A binder for this site on sarcosine oxidase from the Rhizobium/Agrobacterium group has to cover exposed hydrophobic side chains while accommodating the charges and backbone groups among them. Burying the former is usually favorable, whereas taking water away from the latter is costly unless the binder supplies new partners. The starting design is a 65-residue helical minibinder.

Target sequence: MDTHSIDFAVIGLGAVGAATLYQLAKRGAKVVGIDRHLPPHPFGSSHGRARVTRNAVGEGSAYVPLVRRSQEILEELERTFNADLRGRSGTLIVGSERPTHGDDFVAATVKIAQQHGIEHELFSSVDLRKRYPQLIGLTETDYGYFEPKGGFLKPEPIVSLQISAAQQLGATVLTDRAVEHVSQENGWMTIGMGDYQIRARHAVIAAGRWAGEILGPPFDRLLKVTEQRTFSFRPEAAARYQSEDFPALMWFRSAFENQCITAFPQFTSDQSVSFFVEDTNADAEMGDAASCFFERNVHPFFRGISPQLAGSDLCYYTTTPDGGFIVDRHPDHDRLLALSACSGHGFKHSLAVGELAVQMLLGEGILFDTSPFLVGRLNA

Starting binder: SEEEFLNRVEFLEKELKFLRKKYREAKKRFDEDGDDATDEELIELASQIYETMWKLYQEEQKYLQ

Structure prediction before any mutation:
């Protein structure tokens, strides 16, 4: 490939990088995408069966425009390619109105929904038991926020479709090429891959768990990698876990301090239900056998799930000190854009983050406040 | 028919497995020699892998519906 003609190099082709690659290719840019593996791959955070999506994002109202725009782009992809990229199960968030530990996440979510006019329903503890008999162990102070237009995203086809579509639009994709560093000289970005290098006018780092290493200071100290494991179990034949009967679920169970279990309805060929636990003390659950996870987290709380393991996935989340995203130029290199949009909540935003990155690179109009995504906010 | 769907899925799964094998073989040669012809082969094989993955996904979605 002639390296002297490259406008943009996108490094990392997970959720955000694939979206960036596609949006550049749509605009007719000469773009090369580069990944150290063949995405979607199991060494990052853009693989697996499902990710929660919802519009009333409790991480902060600054993220509502991103998720709304991501939904629009997703719908455009579904129409353009006749694709099925999501489950329309709705999203249910369950928590206690009197939490023993931490904040009332349901109340925070309701405030965001009201502020932004997001359609939702509230379920009392009685309503939850009636509507969702699959949930056992609910307490008298538990209640639920239900977002009928929420649900889950299918990360692997979302990533692979955008890469394939970008290739059809003329993008070059280099796989199994580990970018080790980037530098800027004489108006060009040099991208180093061992003994090989290419040059581009601009570079975008969307390399997830490898981003801090490639970007260097200050990112190498600001970005932290953590692990999250998903377990998938088969329901019993009579159990009702199809999307019509079961939502994408986030449940802050009263029995666990500052811990959310996430569950997804059946939709894959193995007909399994997937679970993971998000915990601020992430190492507490690492290394446990699937049977231990099942006995601790599934059996006491979900009716009709068998211990028959259908699979597991390990993801590597890249987090910032405040849990927010980075969408900003490198402080020392004005042709280098740094993207870190994970912190455990990034997938639902990834399509819009990719579009935002391209708008910033090309000087296009941006209709919402981007100051929350600038690295300068993290004055480490 | 459903049998025809299952046969198409099996064909695409075999095709994908074959393409991934060819890709791994080409990657070994590229790591040893690094020549431009092998680089172009890897790019083409990756493109075929993505096309086949998408076809497989579309067939599986039809079957599950």
């Amino acid at each position: 490939m002639d390296t002297h003609s490259i406008d943009f190099a996108v490094i990392g082709l997970g959720a955000v990088g694939a979206a960036t690659l596609y949006q550049l290719a749509k605009r007719g840019a000469k773009v090369v995408g580069i990944d150290r593996h063949l995405p979607p791959h199991p060494f990052g955070s853009s693989h697996g069966r499902a990710r929660v999506t919802r519009n009333a994002v409790g991480e902060g109202s600054a993220y509502v425009p991103l998720v709304r725009r991501s939904q629009e782009i997703l719908e455009e992809l579904e129409r353009t390619f006749n694709a099925d990229l999501r489950g329309r199960s709705g999203t249910l968030i369950v928590g206690s109105e009197r939490p023993t530990h931490g904040d009332d996440f349901v109340a925070a979510t309701v405030k965001i929904a009201q502020q932004h006019g997001i359609e939702h329903e509230l379920f009392s503890s009685v309503d939850l038991r009636k509507r969702y008999p699959q949930l056992i162990g609910l307490t008298e102070t538990d209640y639920g926020y239900f977002e009928p237009k929420g649900g889950f995203l299918k990360p692997e086809p979302i990533v692979s479709l955008q890469i394939s579509a970008a290739q059809q639009l003329g993008a070059t994709v280099l796989t199994d090429r580990a970018v080790e560093h980037v530098s800027q000289e004489n108006g060009w970005m040099t991208i180093g891959m061992g003994d090989y290098q290419i040059r581009a006018r601009h570079a975008v780092i969307a390399a997830g768990r490898w981003a801090g290493e490639i970007l260097g200071p200050p990112f190498d100290r600001l970005l932290k990698v953590t692990e999250q494991r998903t377990f998938s179990f088969r329901p019993e034949a009579a159990a009702r876990y199809q999307s019509e009967d079961f939502p994408a679920l986030m449940w802050f169970r009263s029995a666990f301090e500052n811990q959310c279990i996430t569950a997804f309805p059946q939709f894959t060929s193995d007909q399994s239900v997937s679970f993971f636990v998000e915990d601020t003390n992430a190492d507490a659950e690492m290394g446990d056998a699937a049977s231990c996870f099942f006995e601790r987290n599934v059996h006491p709380f979900f009716r009709g799930i068998s211990p028959q393991l259908a699979g597991s996935d390990l993801c590597y989340y890249t987090t910032t000190p405040d849990g927010g995203f980075i969408v900003d130029r490198h402080p020392d290199h004005d042709r280098l854009l740094a993207l870190s949009a994970c912190s455990g909540h990034g997938f639902k935003h990834s399509l819009a983050v990719g579009e935002l990155a391209v708008q910033m690179l090309l000087g296009e109009g941006i209709l919402f406040d981007t100051s929350p995504f600038l690295v300068g906010r993290l004055n480490a | 028919s459903e049998e025809e769907f299952l046969n198409r899925v099996e064909f695409l799964e075999k095709e994908l497995k074959f393409l991934r094998k060819k890709y791994r073989e080409a990657k070994k040669r590229f790591d040893e020699d690094g020549d431009d012809a092998t680089d172009e082969e890897l790019i083409e094989l990756a493109s075929q892998i993505y096309e086949t993955m998408w076809k497989l996904y579309q067939e599986e979605q039809k079957y599950l519906q």

All structures and binding outcomes here come from computation, and none has been measured. Each design is built on and compared with the reference, meaning the best design so far. Swaps are always in the binder.

## Design 1: Q65->K

The predicted consequence of Q65->K is essentially unchanged binding. Q65, in the binder's C-terminal tail, only grazes target D84. A lysine could in principle pair with that carboxylate, but K65 finds no lasting partner, perhaps because the chain end is too mobile. Binder M53, Q61 and L64 also lose contact with target P40, K154 and S269, respectively, at no evident cost. The starting design remains the reference.

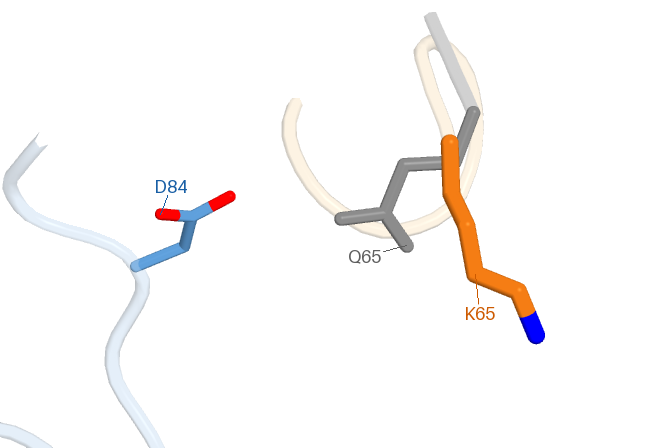
Q65->K near target D84, with the old side chain in gray, the new one in orange and the target in blue. The close-ups each come from a single predicted structure, whose polar contacts are dashed; the text counts only contacts that most of the models share.

## Design 2: Y23->F and Y57->K

With Y23->F and Y57->K in place, the binder is predicted to fall far short of the reference. Y23, in helix 1, rests against target L38 and D176 and hydrogen-bonds to T175 and D176. Binder Y57, in helix 2, lies against target P157 and hydrogen-bonds to the backbone of D84.

The variant cannot be placed reliably on the target, so its contacts are unknown. Phenylalanine lacks the hydroxyl and lysine lacks the ring, and either loss could be responsible. Both tyrosines stay.

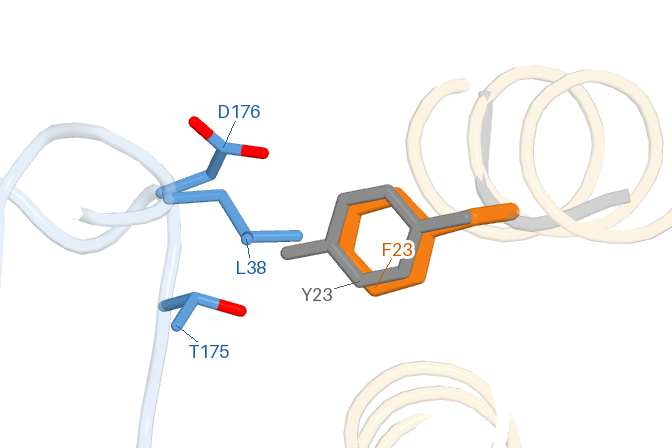
Y23->F with target L38, T175 and D176, the variant overlaid on the earlier design's pose.

## Design 3: G34->H

In the G34->H variant, the modelled interaction with the target is stronger. G34 sits in the loop between the binder's helices and hardly reaches target Y196. Histidine supplies a ring that settles against that tyrosine, and covering the aromatic surface probably accounts for the gain. This design becomes the reference.

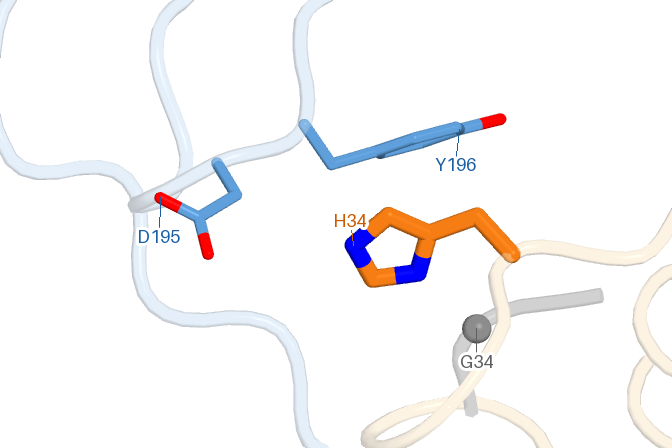
G34->H beside target D195 and Y196.

## Design 4: L42->A and M53->Y

Introducing L42->A and M53->Y into helix 2 sharply lowers predicted affinity. L42 has only marginal contact with target R177, and alanine has no stable contact. Binder M53 brushes target L38, P40 and S160, whereas tyrosine presses against S160.

Elsewhere, binder Y23 loses its hydrogen bond to the target T175 backbone, and binder I43 leaves target T172. The larger ring may shift how the helices sit, though this design cannot separate that from the loss of leucine. Neither swap is kept.

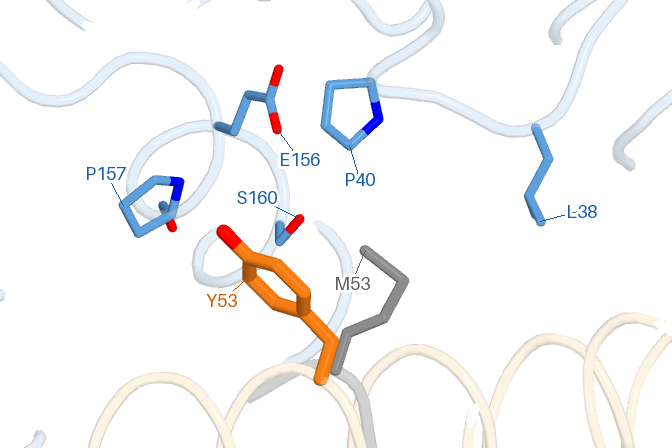
M53->Y among target L38, P40, E156, P157 and S160.

## Design 5: M53->F

On its own, M53->F is classed as strongly affinity-reducing in the prediction. Like tyrosine, phenylalanine trades methionine's light contacts for packing against target S160. No other contact changes, so the contacts do not explain the size of the drop. A rigid ring may fit poorly against this small polar residue, which could also apply to design 4. The reference keeps M53.

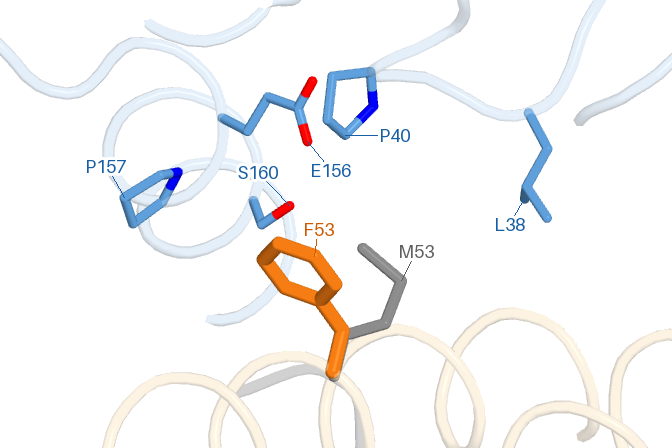
M53->F among target L38, P40, E156, P157 and S160.

## Design 6: D39->L and M53->I

The computed consequence of D39->L with M53->I is stronger binding. D39, near the start of helix 2, forms a salt bridge with target R177 and a hydrogen bond with Y196. Leucine instead lies against the hydrophobic target residues M1 and L174. Target R177 now pairs with binder D31, which may make up for the lost bridge. Binder I53 only skims target S160.

Binder R20 also gains contact with target L38, while binder I43 and W54 lose target L174 and L85, respectively. The leucine's packing is a plausible source of the gain, but neither swap is tested alone. Both enter the new reference.

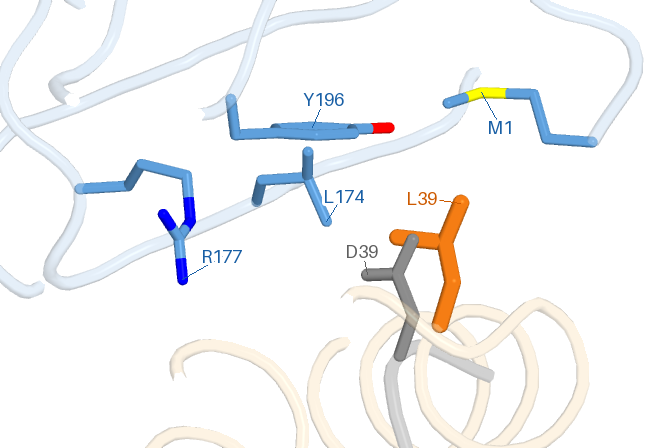
D39->L with target M1, L174, R177 and Y196.

## Design 7: K27->M and A46->T

With K27->M and A46->T in place, the binder roughly matches the reference in predicted binding. K27, in helix 1, touches target D176 but brings its positive charge near R177. Methionine removes that charge and rests on the arginine. In helix 2, binder A46 hydrogen-bonds through its backbone to target Q167. Threonine also bonds to Q167, and adds packing against target V173 and a hydrogen bond to its backbone.

These attractive contacts bring no net benefit, possibly because burying polar groups has its own cost or because the swaps offset each other. The reference is unchanged.

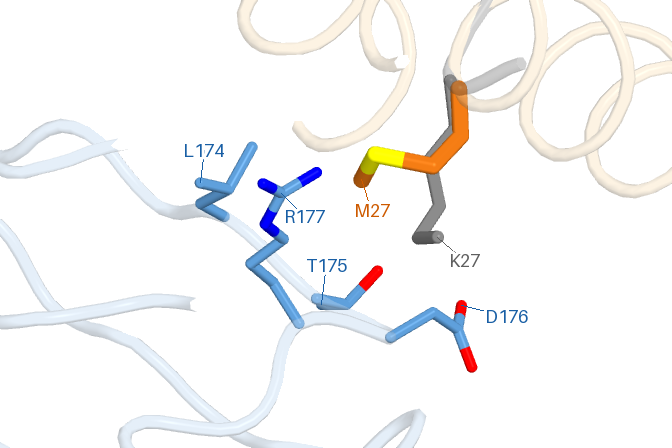
K27->M alongside target L174, T175, D176 and R177.

## Design 8: Y50->R

In the Y50->R variant, the predicted interaction is much weaker. Y50, midway along helix 2, nestles among target L38, S160, I163, S164 and Q167 and hydrogen-bonds to the backbone of P39. The arginine variant has no trustworthy bound structure. A flexible, charged side chain is probably a poor substitute in a partly hydrophobic pocket that accommodates both a ring and a hydroxyl. The swap is dropped.

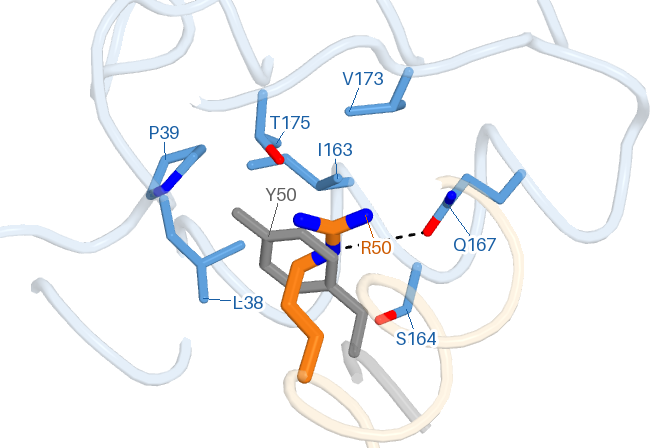
Y50->R with surrounding target residues, including L38, P39, I163, S164 and Q167.

## Design 9: A46->F and L64->Q

Introducing A46->F and L64->Q greatly reduces the expected affinity. F46 spreads over target L38, I163, Q167, V173 and T175, without alanine's backbone hydrogen bond to Q167. At the end of helix 2, binder L64 lightly touches target F267 and S269, while glutamine hydrogen-bonds to the F267 backbone.

Binder Y23 stops packing against target T175, and the new ring shares several target neighbors with binder Y50. This suggests crowding of an already occupied surface, although a cost from glutamine cannot be excluded. Neither swap is carried forward.

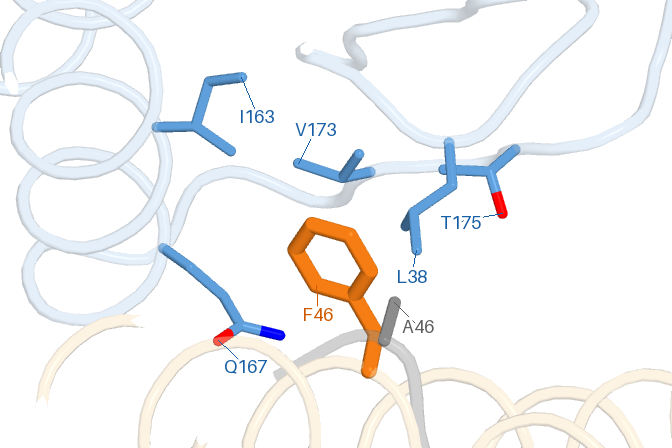
A46->F with target L38, I163, Q167, V173 and T175.

## Design 10: K27->Y and Y50->W

The pair K27->Y and Y50->W is predicted to be strongly affinity-reducing. Y27 replaces lysine's contact with target D176 by a hydrogen bond to that residue's backbone, and leans on target R177. Binder W50 still packs extensively, but leaves target S160 and S164 for V173 and T175, and lacks tyrosine's hydrogen bond to the P39 backbone.

Binder A46 also loses its bond to target Q167. The larger indole may disturb a close polar fit, though the two swaps are not separated here. The reference stands.

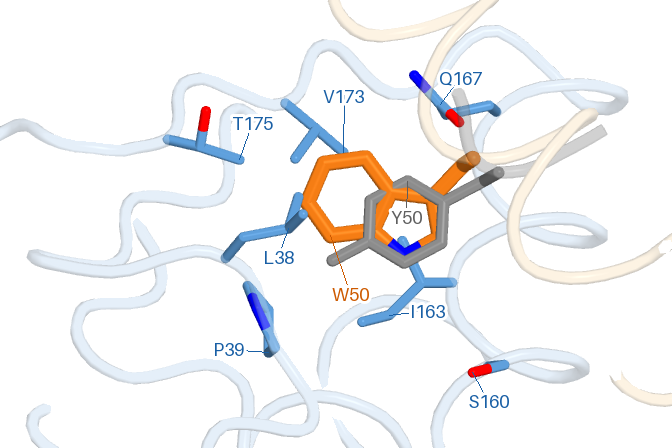
Y50->W among target L38, P39, S160, I163, Q167, V173 and T175.

## Design 11: R20->Y and F30->L

The modelled result of R20->Y and F30->L, both in helix 1, is much weaker binding. Position 20 contacts target L38 with either side chain. Binder F30 spans target R177 and Y196, but leucine reaches only R177, and nearby binder H34 loses a hydrogen bond to target D195. The phenyl ring may help seat this end of the binder, although the swap at position 20 could also contribute. Both are discarded.

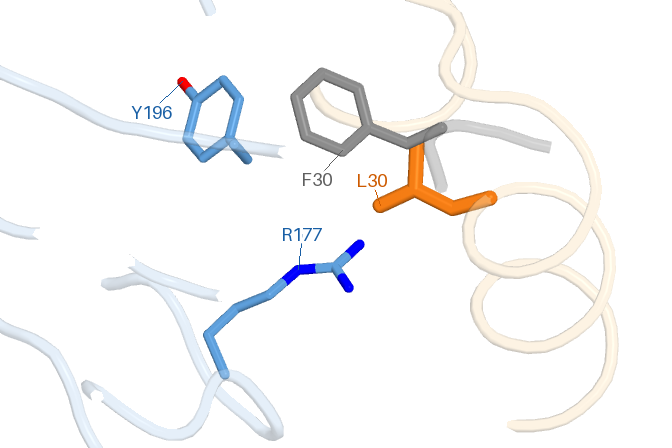
F30->L next to target R177 and Y196.

## Design 12: D31->N and E40->P

With D31->N and E40->P in place, the binder is predicted to underperform the reference by a wide margin. In helix 1, asparagine reduces D31's salt bridge with target R177 to a hydrogen bond. Early in helix 2, E40 hydrogen-bonds to the backbone of target M1, whereas proline makes no persistent contact. Binder H34 also comes away from target Y196.

Lost charge pairing, proline's constraint on the backbone, or both could explain the decline. Neither swap is retained.

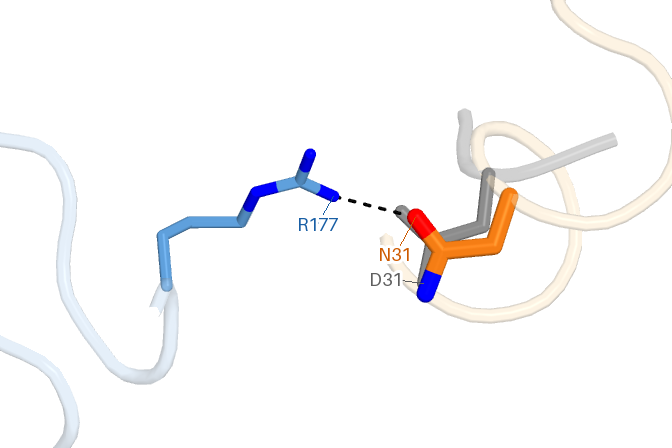
D31->N beside target R177.

## Design 13: F30->R and Q61->K

In the variant carrying F30->R and Q61->K, the computed interaction is far weaker. In the reference, F30 covers target R177 and Y196, and binder Q61, late in helix 2, touches target D84. No dependable placement emerges for the variant. Arginine at position 30 would remove the ring and could repel target R177, but the lysine's effect is unresolved. The reference is kept.

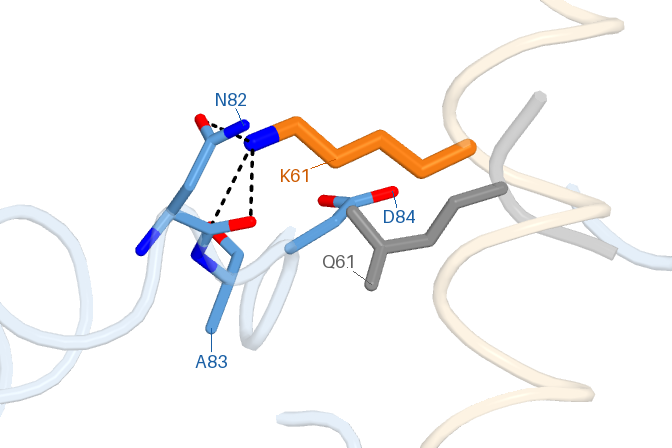
Q61->K near target N82, A83 and D84.

## The resulting binder

The best overall is design 6, which carries G34->H, D39->L and M53->I and is predicted to bind far better than the starting design.

Final sequence: SEEEFLNRVEFLEKELKFLRKKYREAKKRFDEDHDDATLEELIELASQIYETIWKLYQEEQKYLQ

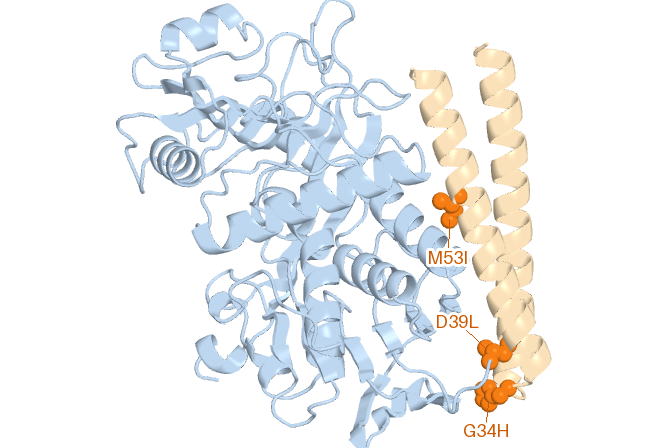
The whole final complex, with the target in pale blue, the binder in pale orange and side chains that differ from the start as orange spheres.

## What this target wants

The predictions favor an interface built on aromatic side chains. Binder Y50 fills the pocket around target L38 and I163 while bonding to the P39 backbone. Binder Y23 and Y57 likewise combine packing with hydrogen bonds to the target backbone. Binder I43, I49 and W54 add hydrophobic contact, though they are never varied.

Around the binder's loop, the predictions favor rings at positions 30 and 34 against target Y196, an acid at 31 opposite target R177, and leucine at 39 near target M1 and L174. Of these, only H34 is tested by a single swap.

They also favor a small residue at binder position 46 and an aliphatic one at 53, while lysine at 65 offers nothing. The clearest things to avoid are an aromatic ring at 53 and arginine at 50. Paired swaps further caution against bulk at 46, tryptophan at 50, proline at 40, and replacing Y23, F30, D31 or Y57.